The target is an Asp23/Gls24 family envelope stress response protein from Lachnospiraceae.

Target sequence: MDTIKIANEVVAVIAALAAMEVDGVKSMAGNITNEMIQKLSKKSLSKGVRVDVNEGRVSVVLMLNIDYNASIPKVSENVQNRVKNAIESMTDLCVLEVVVKVAGVSVA

Starting minibinder sequence: SSSENELPFKVKLEDGSLLLLGRLGDGRYVLLVYDAEEKDLDVFLFPKSADVEIDVNKKEVYVREKNREVLVRPEEEDGKLKFKVYERERN

Structure prediction before any mutation:
């Protein structure tokens, strides 16, 4: 019997939710926002987040829309910390890396 | 003891389906229900004030807030377990 692994989509959603808690993050690149999440499709879960899980270790790449006036370095660091903490607290996985890429800057 | 020491609460089925109830950094509850057969993920967010009941023996999660309630439990369908999600609005 093969060991059943946690689905990447679950890890991706946890990462997205954690990232959106961080001040300065407007939305995920795939238009996922905290205010509108009720049910996500498979396609929505793959937008803006790439997850690789290998032997209980996780690497995450996030594509974020950032507020125009936010400090990208500060927001990125806060996202990295929040995402790592969320994944490690909710799963038994160890986060090796969280890469934050800025997909866009919100325009008023 | 059932709420404080049980989060995150996780139930995995043999097909890779997953029920997960966790708490976000801002105190909100996140309830994730992954169906491995359909490759579909339901995501529910509840305020930190929501009432949460976990039945470890039945592997059920019930979350109730002012406007809605959600029950998730494993049910046998065609000889295998699947998570069923029941959602209802409240007055």

All structures and binding outcomes here are computational predictions, not measurements.

## Trial 1: Leu18 and Asp40

The predicted binding call for the binder swaps Leu18Tyr/Asp40Gly is essentially no change. On strand 2, Leu18 rests against target Val10, and tyrosine keeps that contact while also reaching target Ile6. On strand 4, Asp40 has no consistent partner, and glycine only grazes target Lys42. Binder Leu32 also gains target Val13, but the added packing brings no evident benefit. The starting design remains the parent sequence, the one on which further swaps are made.

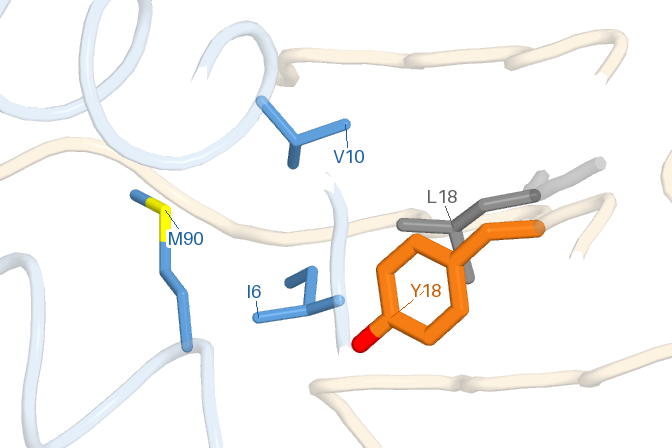
Leu18Tyr beside target Ile6, Val10 and Met90, with the old side chain in gray, the new one in orange and target residues in blue. Only one of the repeated predictions is pictured each time, with dashes for its possible hydrogen bonds; only those that persist from model to model count as bonds in the text.

## Trial 2: Glu14

For Glu14Leu, predicted binding to the target is steady. This binder loop position only brushes target Ile4, whether it carries a carboxylate or a hydrocarbon. It probably lies too far toward the edge of the interface for leucine to bury useful surface. The swap is not kept.

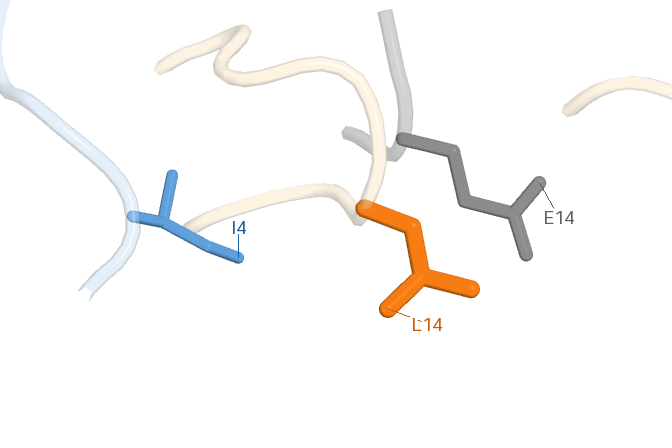
Glu14Leu with target Ile4.

## Trial 3: Leu13 and Glu38

The modelled interaction made by the Leu13Ala/Glu38Ile variant keeps about the strength of the parent sequence. On binder strand 1, alanine grazes target Ile4 just as Leu13 does, while loop position 38 gives up a faint contact with target Lys42. Neither original side chain appears to contribute much. A new salt bridge between binder Lys12 and target Asp92 brings no net advantage, and neither swap is retained.

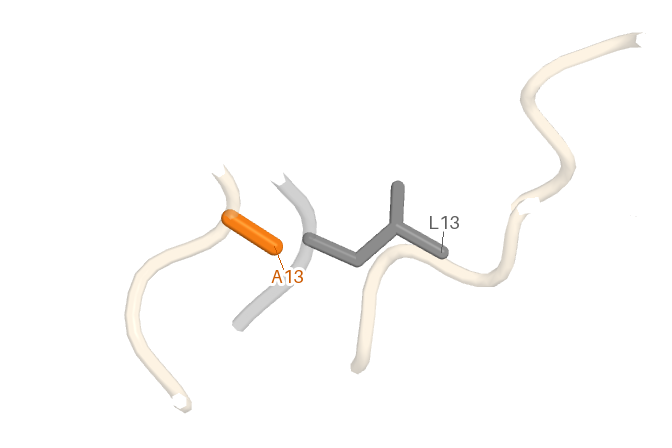
Leu13Ala, with no target residue near enough to be drawn.

## Trial 4: Leu20 and Glu38

With Leu20Gln/Glu38Asp engineered in, the binder is expected to be a far looser partner for the target. In the parent sequence, Leu20 on strand 2 lies against target Met90, whereas loop residue Glu38 scarcely meets target Lys42. The variant cannot be placed reliably on the target, so its contacts are unknown. A polar amide in a hydrophobic contact is the likelier cause, although the swaps are not tested separately. Both are discarded.

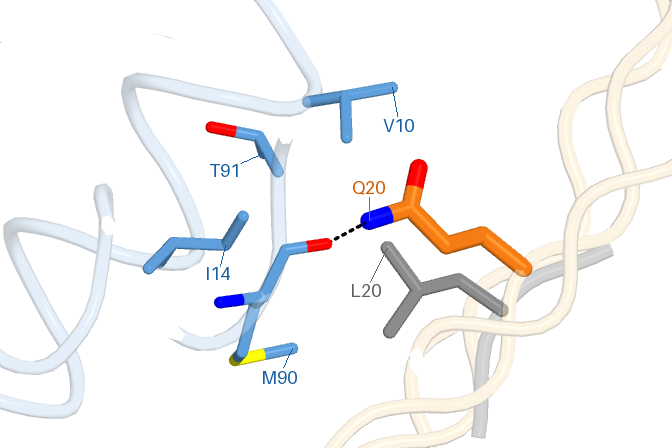
Leu20Gln among target Val10, Ile14, Met90 and Thr91.

## Trial 5: Gly25

The computed binding call for Gly25Ala is a gain. Gly25, in a binder loop, hydrogen bonds through its backbone to target Glu21. Alanine preserves that bond and adds packing against Arg82 on a target helix. The methyl group may help by filling a small gap or by restricting the loop's motion. Gly25Ala enters the parent sequence.

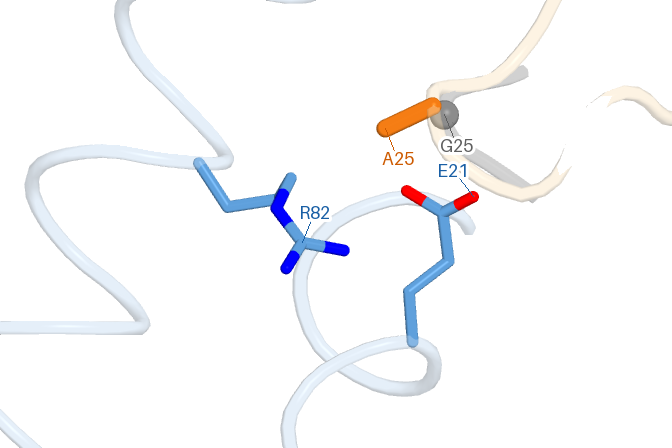
Gly25Ala with target Glu21 and Arg82.

## Trial 6: Lys10

For Lys10Arg, modelled binding to the target holds steady. Lys10 on binder strand 1 forms a salt bridge with target Asp92. Arginine maintains it, lies against target Met90 and Thr91, and hydrogen bonds to the Met90 backbone. These additions do not translate into an advantage, suggesting that lysine already supplies what the site needs. Lysine stays.

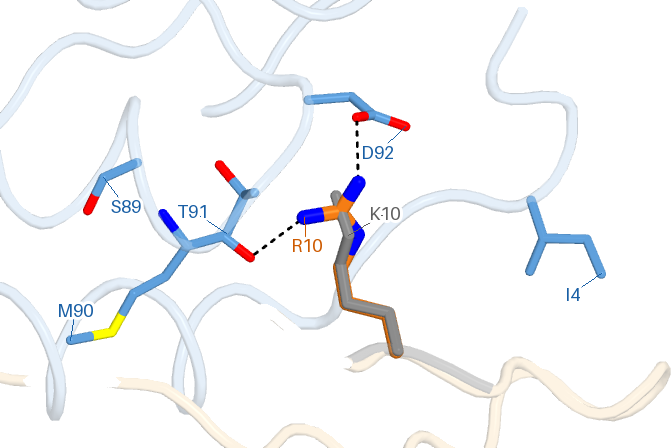
Lys10Arg with target Ile4, Ser89, Met90, Thr91 and Asp92.

## Trial 7: Ala25 and Leu45

The predicted interaction made by the Ala25Lys/Leu45Val variant loses strength against the parent sequence. Lysine in the binder loop still meets target Arg82, but the backbone hydrogen bond to target Glu21 disappears. On strand 4, Leu45 contacts target Leu17 and Gln38, whereas the shorter valine hardly reaches Leu17. Binder Val30 also loses target Met90. Either swap could be responsible, and neither is carried forward.

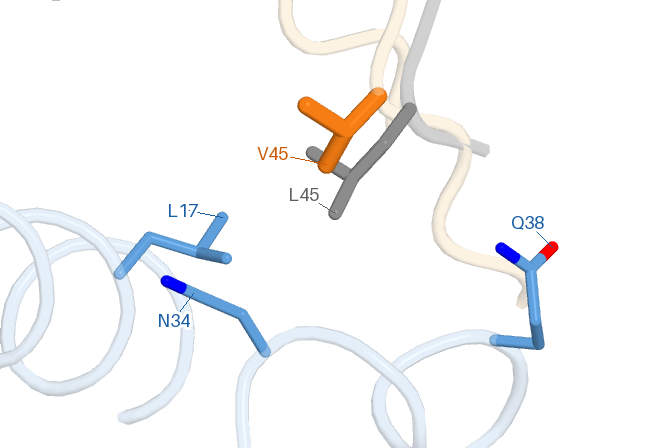
Leu45Val with target Leu17, Asn34 and Gln38.

## Trial 8: Lys12 and Leu41

If Lys12Gln/Leu41Val is engineered into this binder, the target is predicted to find it a tighter partner. On strand 1, Lys12 only skims target Ile4, while glutamine settles against target Ile4 and Lys5 and hydrogen bonds to the Lys5 backbone. A neutral amide may suit this spot better than a positive charge beside a target lysine. On strand 4, valine retains leucine's contacts with target Glu9, Val10 and Val13. Binder Leu32 and Tyr34 gain target Val13 and Glu9, respectively. The credit cannot be divided between the swaps, and both join the parent sequence.

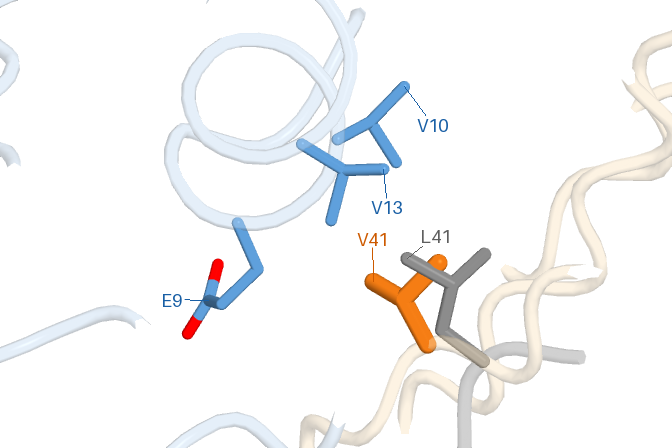
Leu41Val with target Glu9, Val10 and Val13.

## Trial 9: Lys10 revisited

The predicted binding call for Lys10Arg in the updated parent sequence is no appreciable change. Binder Lys10 now rests on target Ile4 and hydrogen bonds to the backbone of target Met90. Arginine does both and adds a salt bridge to target Asp92. Ion pairs at a surface often yield little because they compete with water, which may apply here. Lysine again stays.

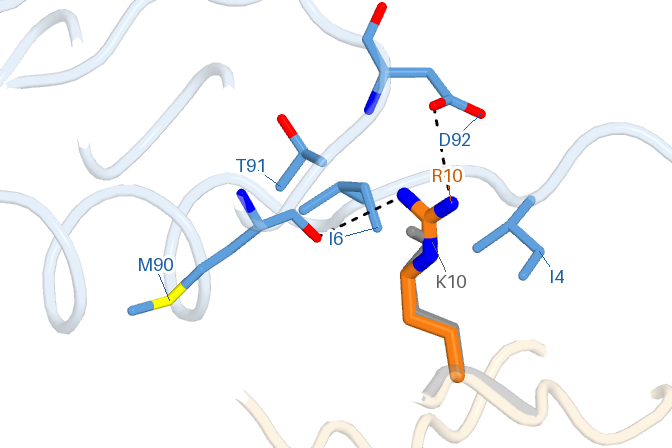
Lys10Arg with target Ile4, Ile6, Met90, Thr91 and Asp92.

## Trial 10: Lys10 and Leu18

For Lys10Val/Leu18Arg, computed binding to the target is lower. Valine at binder position 10, short and without a side-chain donor, loses both target Ile4 and the hydrogen bond to target Met90. Arginine at position 18 contacts target Ile6 in place of Val10, bringing a charge to a nonpolar patch. Binder Gln12 also stops packing against target Lys5. Both swaps are plausible liabilities, and both are dropped.

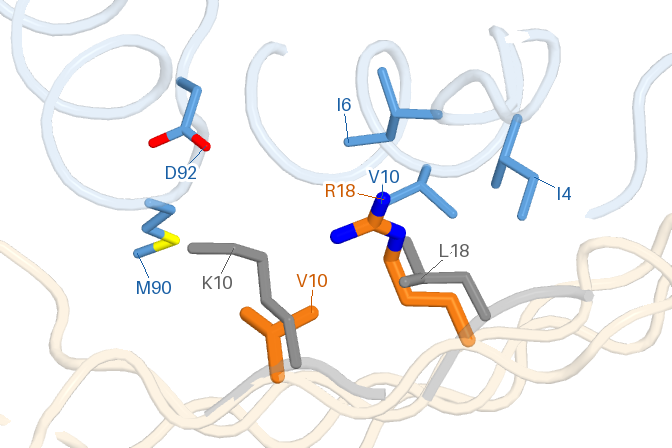
Leu18Arg and Lys10Val with target Ile4, Ile6, Val10, Met90 and Asp92.

## Trial 11: Tyr34

The modelled interaction made by the Tyr34Ile variant is far weaker than that of the parent sequence. Tyr34 on binder strand 3 covers target Ala7, Glu9 and Val10, where a loop runs into a helix. Isoleucine reaches only Val10. The disturbance spreads, as binder Lys10, Leu32 and Val41 lose their packing with target Ile4, Ile14 and Val10, respectively. This lone swap suggests that the broad aromatic side chain helps seat the whole sheet. Tyrosine is retained.

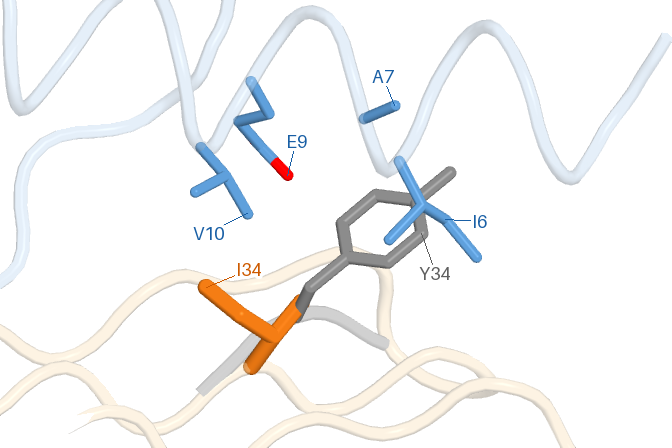
Tyr34Ile with target Ile6, Ala7, Glu9 and Val10.

## Trial 12: Leu32 and Leu45

With Leu32Phe/Leu45His, the binder is expected to become a looser partner. Leu32 on strand 3 contacts target Val13 and Ile14, and phenylalanine extends this to Val10, Leu17 and Met90. On strand 4, histidine gives up the contact between Leu45 and target Leu17, merely brushing target Asn34, Ile37 and Gln38. Binder Leu18 gains target Ile6. The ring at position 32 may crowd the interface, or the loss of Leu45 may outweigh the added packing. Neither swap is kept.

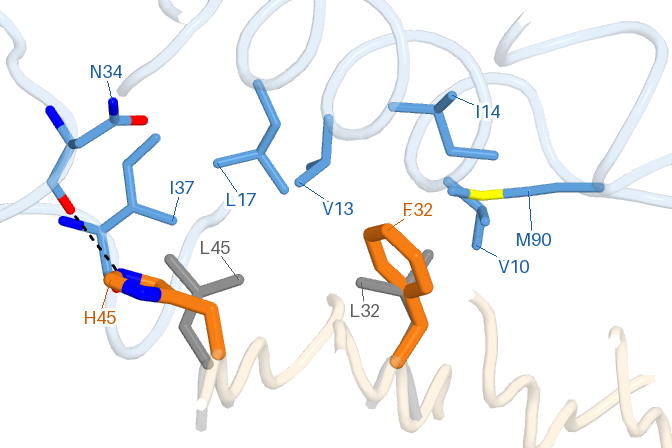
Leu32Phe and Leu45His with target Val10, Val13, Ile14, Leu17, Asn34, Ile37 and Met90.

## Trial 13: Ala25

The computed binding call for the reversion Ala25Gly is about no change. The binder loop keeps its backbone hydrogen bond to target Glu21 but loses target Arg82, and binder Gln12 no longer leans on target Lys5. The contacts do not explain why adding the methyl group helps in trial 5 while removing it costs little here, so the Arg82 contact cannot be considered essential. Alanine stays in the parent sequence.

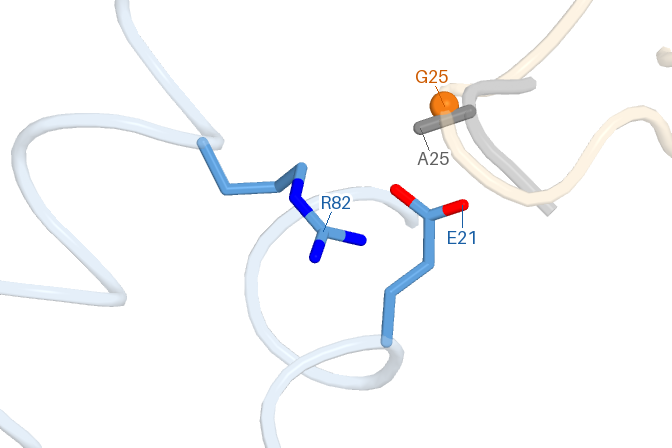
Ala25Gly with target Glu21 and Arg82.

## Trial 14: Arg23 and Val30

For Arg23Lys/Val30Arg, predicted binding to the target is much lower. Position 23 on binder strand 2 only trades a marginal contact with target Met90 for one with Ser89. On strand 3, Arg30 keeps valine's contacts with target Leu17 and Met90 and forms a salt bridge with target Glu21. However, Glu21 loses its packing with binder Leu24 and its hydrogen bond to the binder's Ala25 backbone, and binder Pro8 parts from target Met90. The long, charged arginine probably displaces its neighbors, though it is not tested alone. Both swaps are rejected.

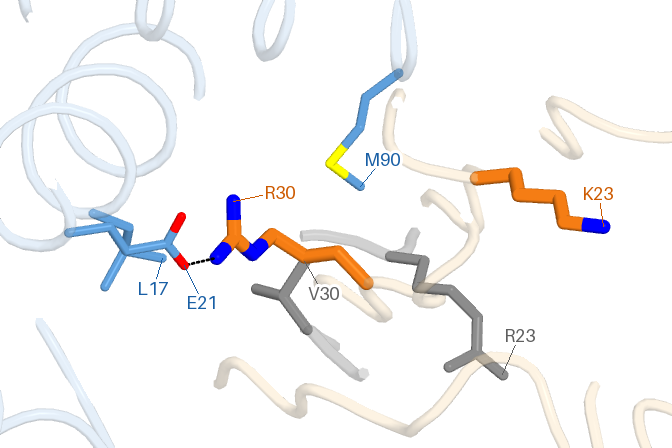
Val30Arg and Arg23Lys with target Leu17, Glu21 and Met90.

## Trial 15: Asp40

The interaction made by the Asp40Glu variant is predicted to roughly match that of the parent sequence. Asp40 on binder strand 4 has no lasting target contact, and the longer glutamate just reaches target Ser41 with the same charge. Binder Leu32 loses target Val13 at no apparent cost. The swap is not adopted.

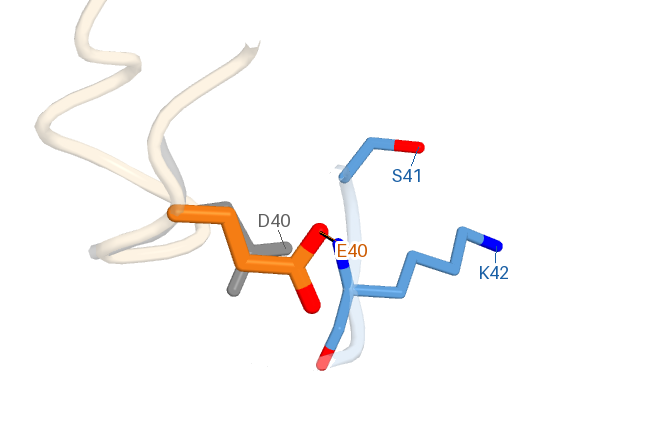
Asp40Glu with target Ser41 and Lys42.

## Trial 16: Glu87

If Glu87Gln is introduced, the target is expected to find the binder an essentially unchanged partner. Neither the acid nor the amide at this strand 8 position engages the target consistently, so the charge probably matters little. The parent sequence stands.

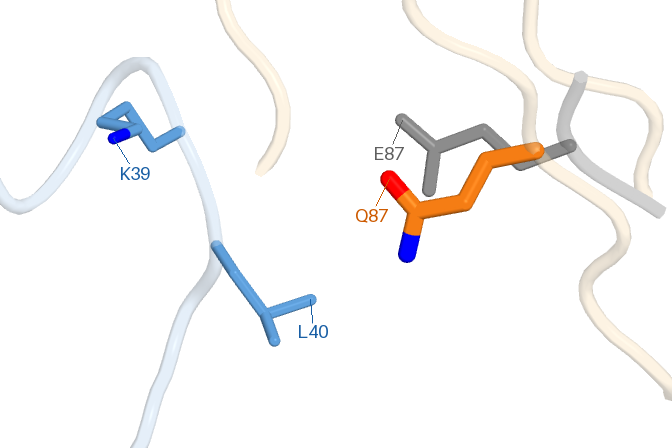
Glu87Gln with target Lys39 and Leu40.

## Trial 17: Gln12 and Leu45

The modelled binding call for Gln12Leu/Leu45Gly is a large loss. Leucine at binder position 12 still meets target Ile4 but lacks glutamine's packing and hydrogen bond with target Lys5. Glycine at position 45 removes the side chain that covers target Leu17 and may also loosen strand 4. A new contact between binder Leu18 and target Ile6 does not compensate. Each swap's share is unresolved, and both are discarded.

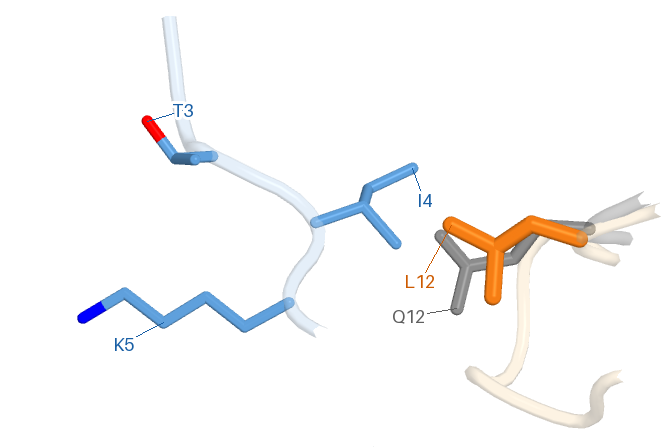
Gln12Leu with target Thr3, Ile4 and Lys5.

## Trial 18: Leu18

For Leu18Phe, computed binding to the target is lower. Phenylalanine on binder strand 2 keeps leucine's contact with target Val10 and spreads onto target Ile4 and Ile6, while binder Lys10 loses its hold on Ile4. The ring may compete with Lys10 for that surface. Size alone is an inadequate explanation, since tyrosine is tolerated alongside Asp40Gly in trial 1, where it does not lie against Ile4. Leucine is retained.

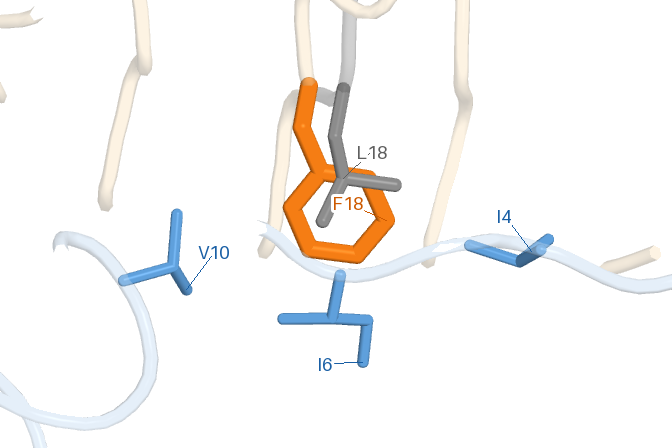
Leu18Phe with target Ile4, Ile6 and Val10.

## Trial 19: Asp26 and Lys39

The predicted interaction made by the Asp26Gly/Lys39Glu variant gains strength over the parent sequence. Glycine in the binder loop keeps the backbone hydrogen bond to target Glu21 while removing a carboxylate beside it, which probably relieves repulsion. On binder strand 4, Lys39 only grazes target Glu9 and Lys42. Glutamate lies against Lys42 and pairs with it backbone to backbone, despite sitting near the like charge of Glu9.

Elsewhere, binder Arg28 hydrogen bonds to target Asn34, binder Phe44 meets target Ile37, and the backbones of binder Leu45 and target Met36 pair. Binder Gln12 and Val41 lose packing with target Lys5 and Val10, respectively. The pattern suggests that strand 4 aligns more closely with the target's own strand, although neither swap can be credited alone. Both are kept.

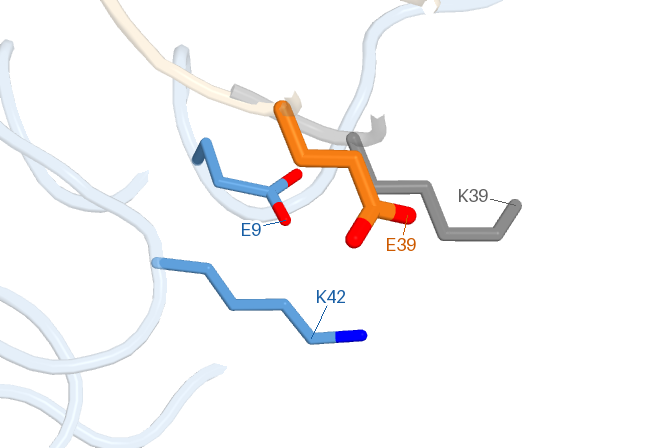
Binder Lys39Glu with target Glu9 and Lys42.

## The final design and what the target favors

The best design carries Lys12Gln/Gly25Ala/Asp26Gly/Lys39Glu/Leu41Val. Its predicted binding is far better than that of the starting design, and its interface is modelled with confidence.

Final sequence: SSSENELPFKVQLEDGSLLLLGRLAGGRYVLLVYDAEEEDVDVFLFPKSADVEIDVNKKEVYVREKNREVLVRPEEEDGKLKFKVYERERN

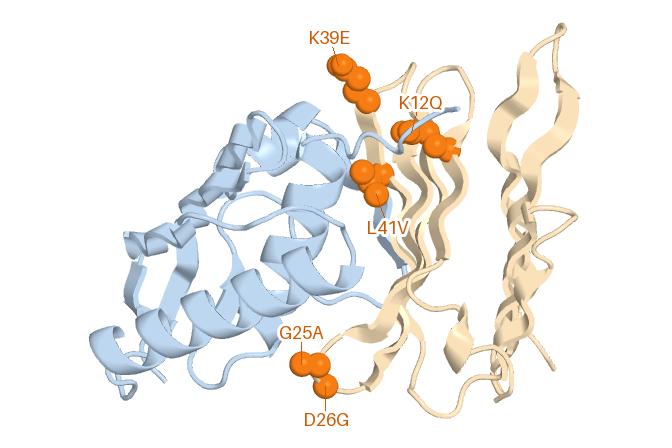
The final complex, with the target in pale blue, the binder in pale orange and side chains that differ from the start as orange spheres.

The predictions favor a nonpolar sheet face covering target Val10, Val13, Ile14, Leu17 and Met90, supplied by binder Pro8, Leu18, Leu24, Val30, Leu32, Tyr34, Val41 and Leu45. Single swaps support tyrosine over isoleucine at position 34 and leucine over phenylalanine at 18. Paired swaps suggest, less directly, keeping aliphatic side chains at 20, 30 and 32 and a full leucine at 45, where every variant with a replacement fares worse.

Around this core, the predictions favor hydrogen bonds involving the backbone. Lysine or arginine at binder position 10 and glutamine at 12 reach the main chain of target Met90 and Lys5, respectively. Small, uncharged residues at 25 and 26 present their own backbone to target Glu21. In the final model, binder Glu39, Val41, Val43 and Leu45 pair with the backbone of target Lys42, Leu40, Gln38 and Met36, while binder Asp40 and Asp42 form salt bridges with target Lys39.

The predictions argue against polar or charged groups in the hydrophobic patch, shorter side chains at binder positions 10, 34 and 45, and bulky residues that gain contacts at the expense of their neighbors.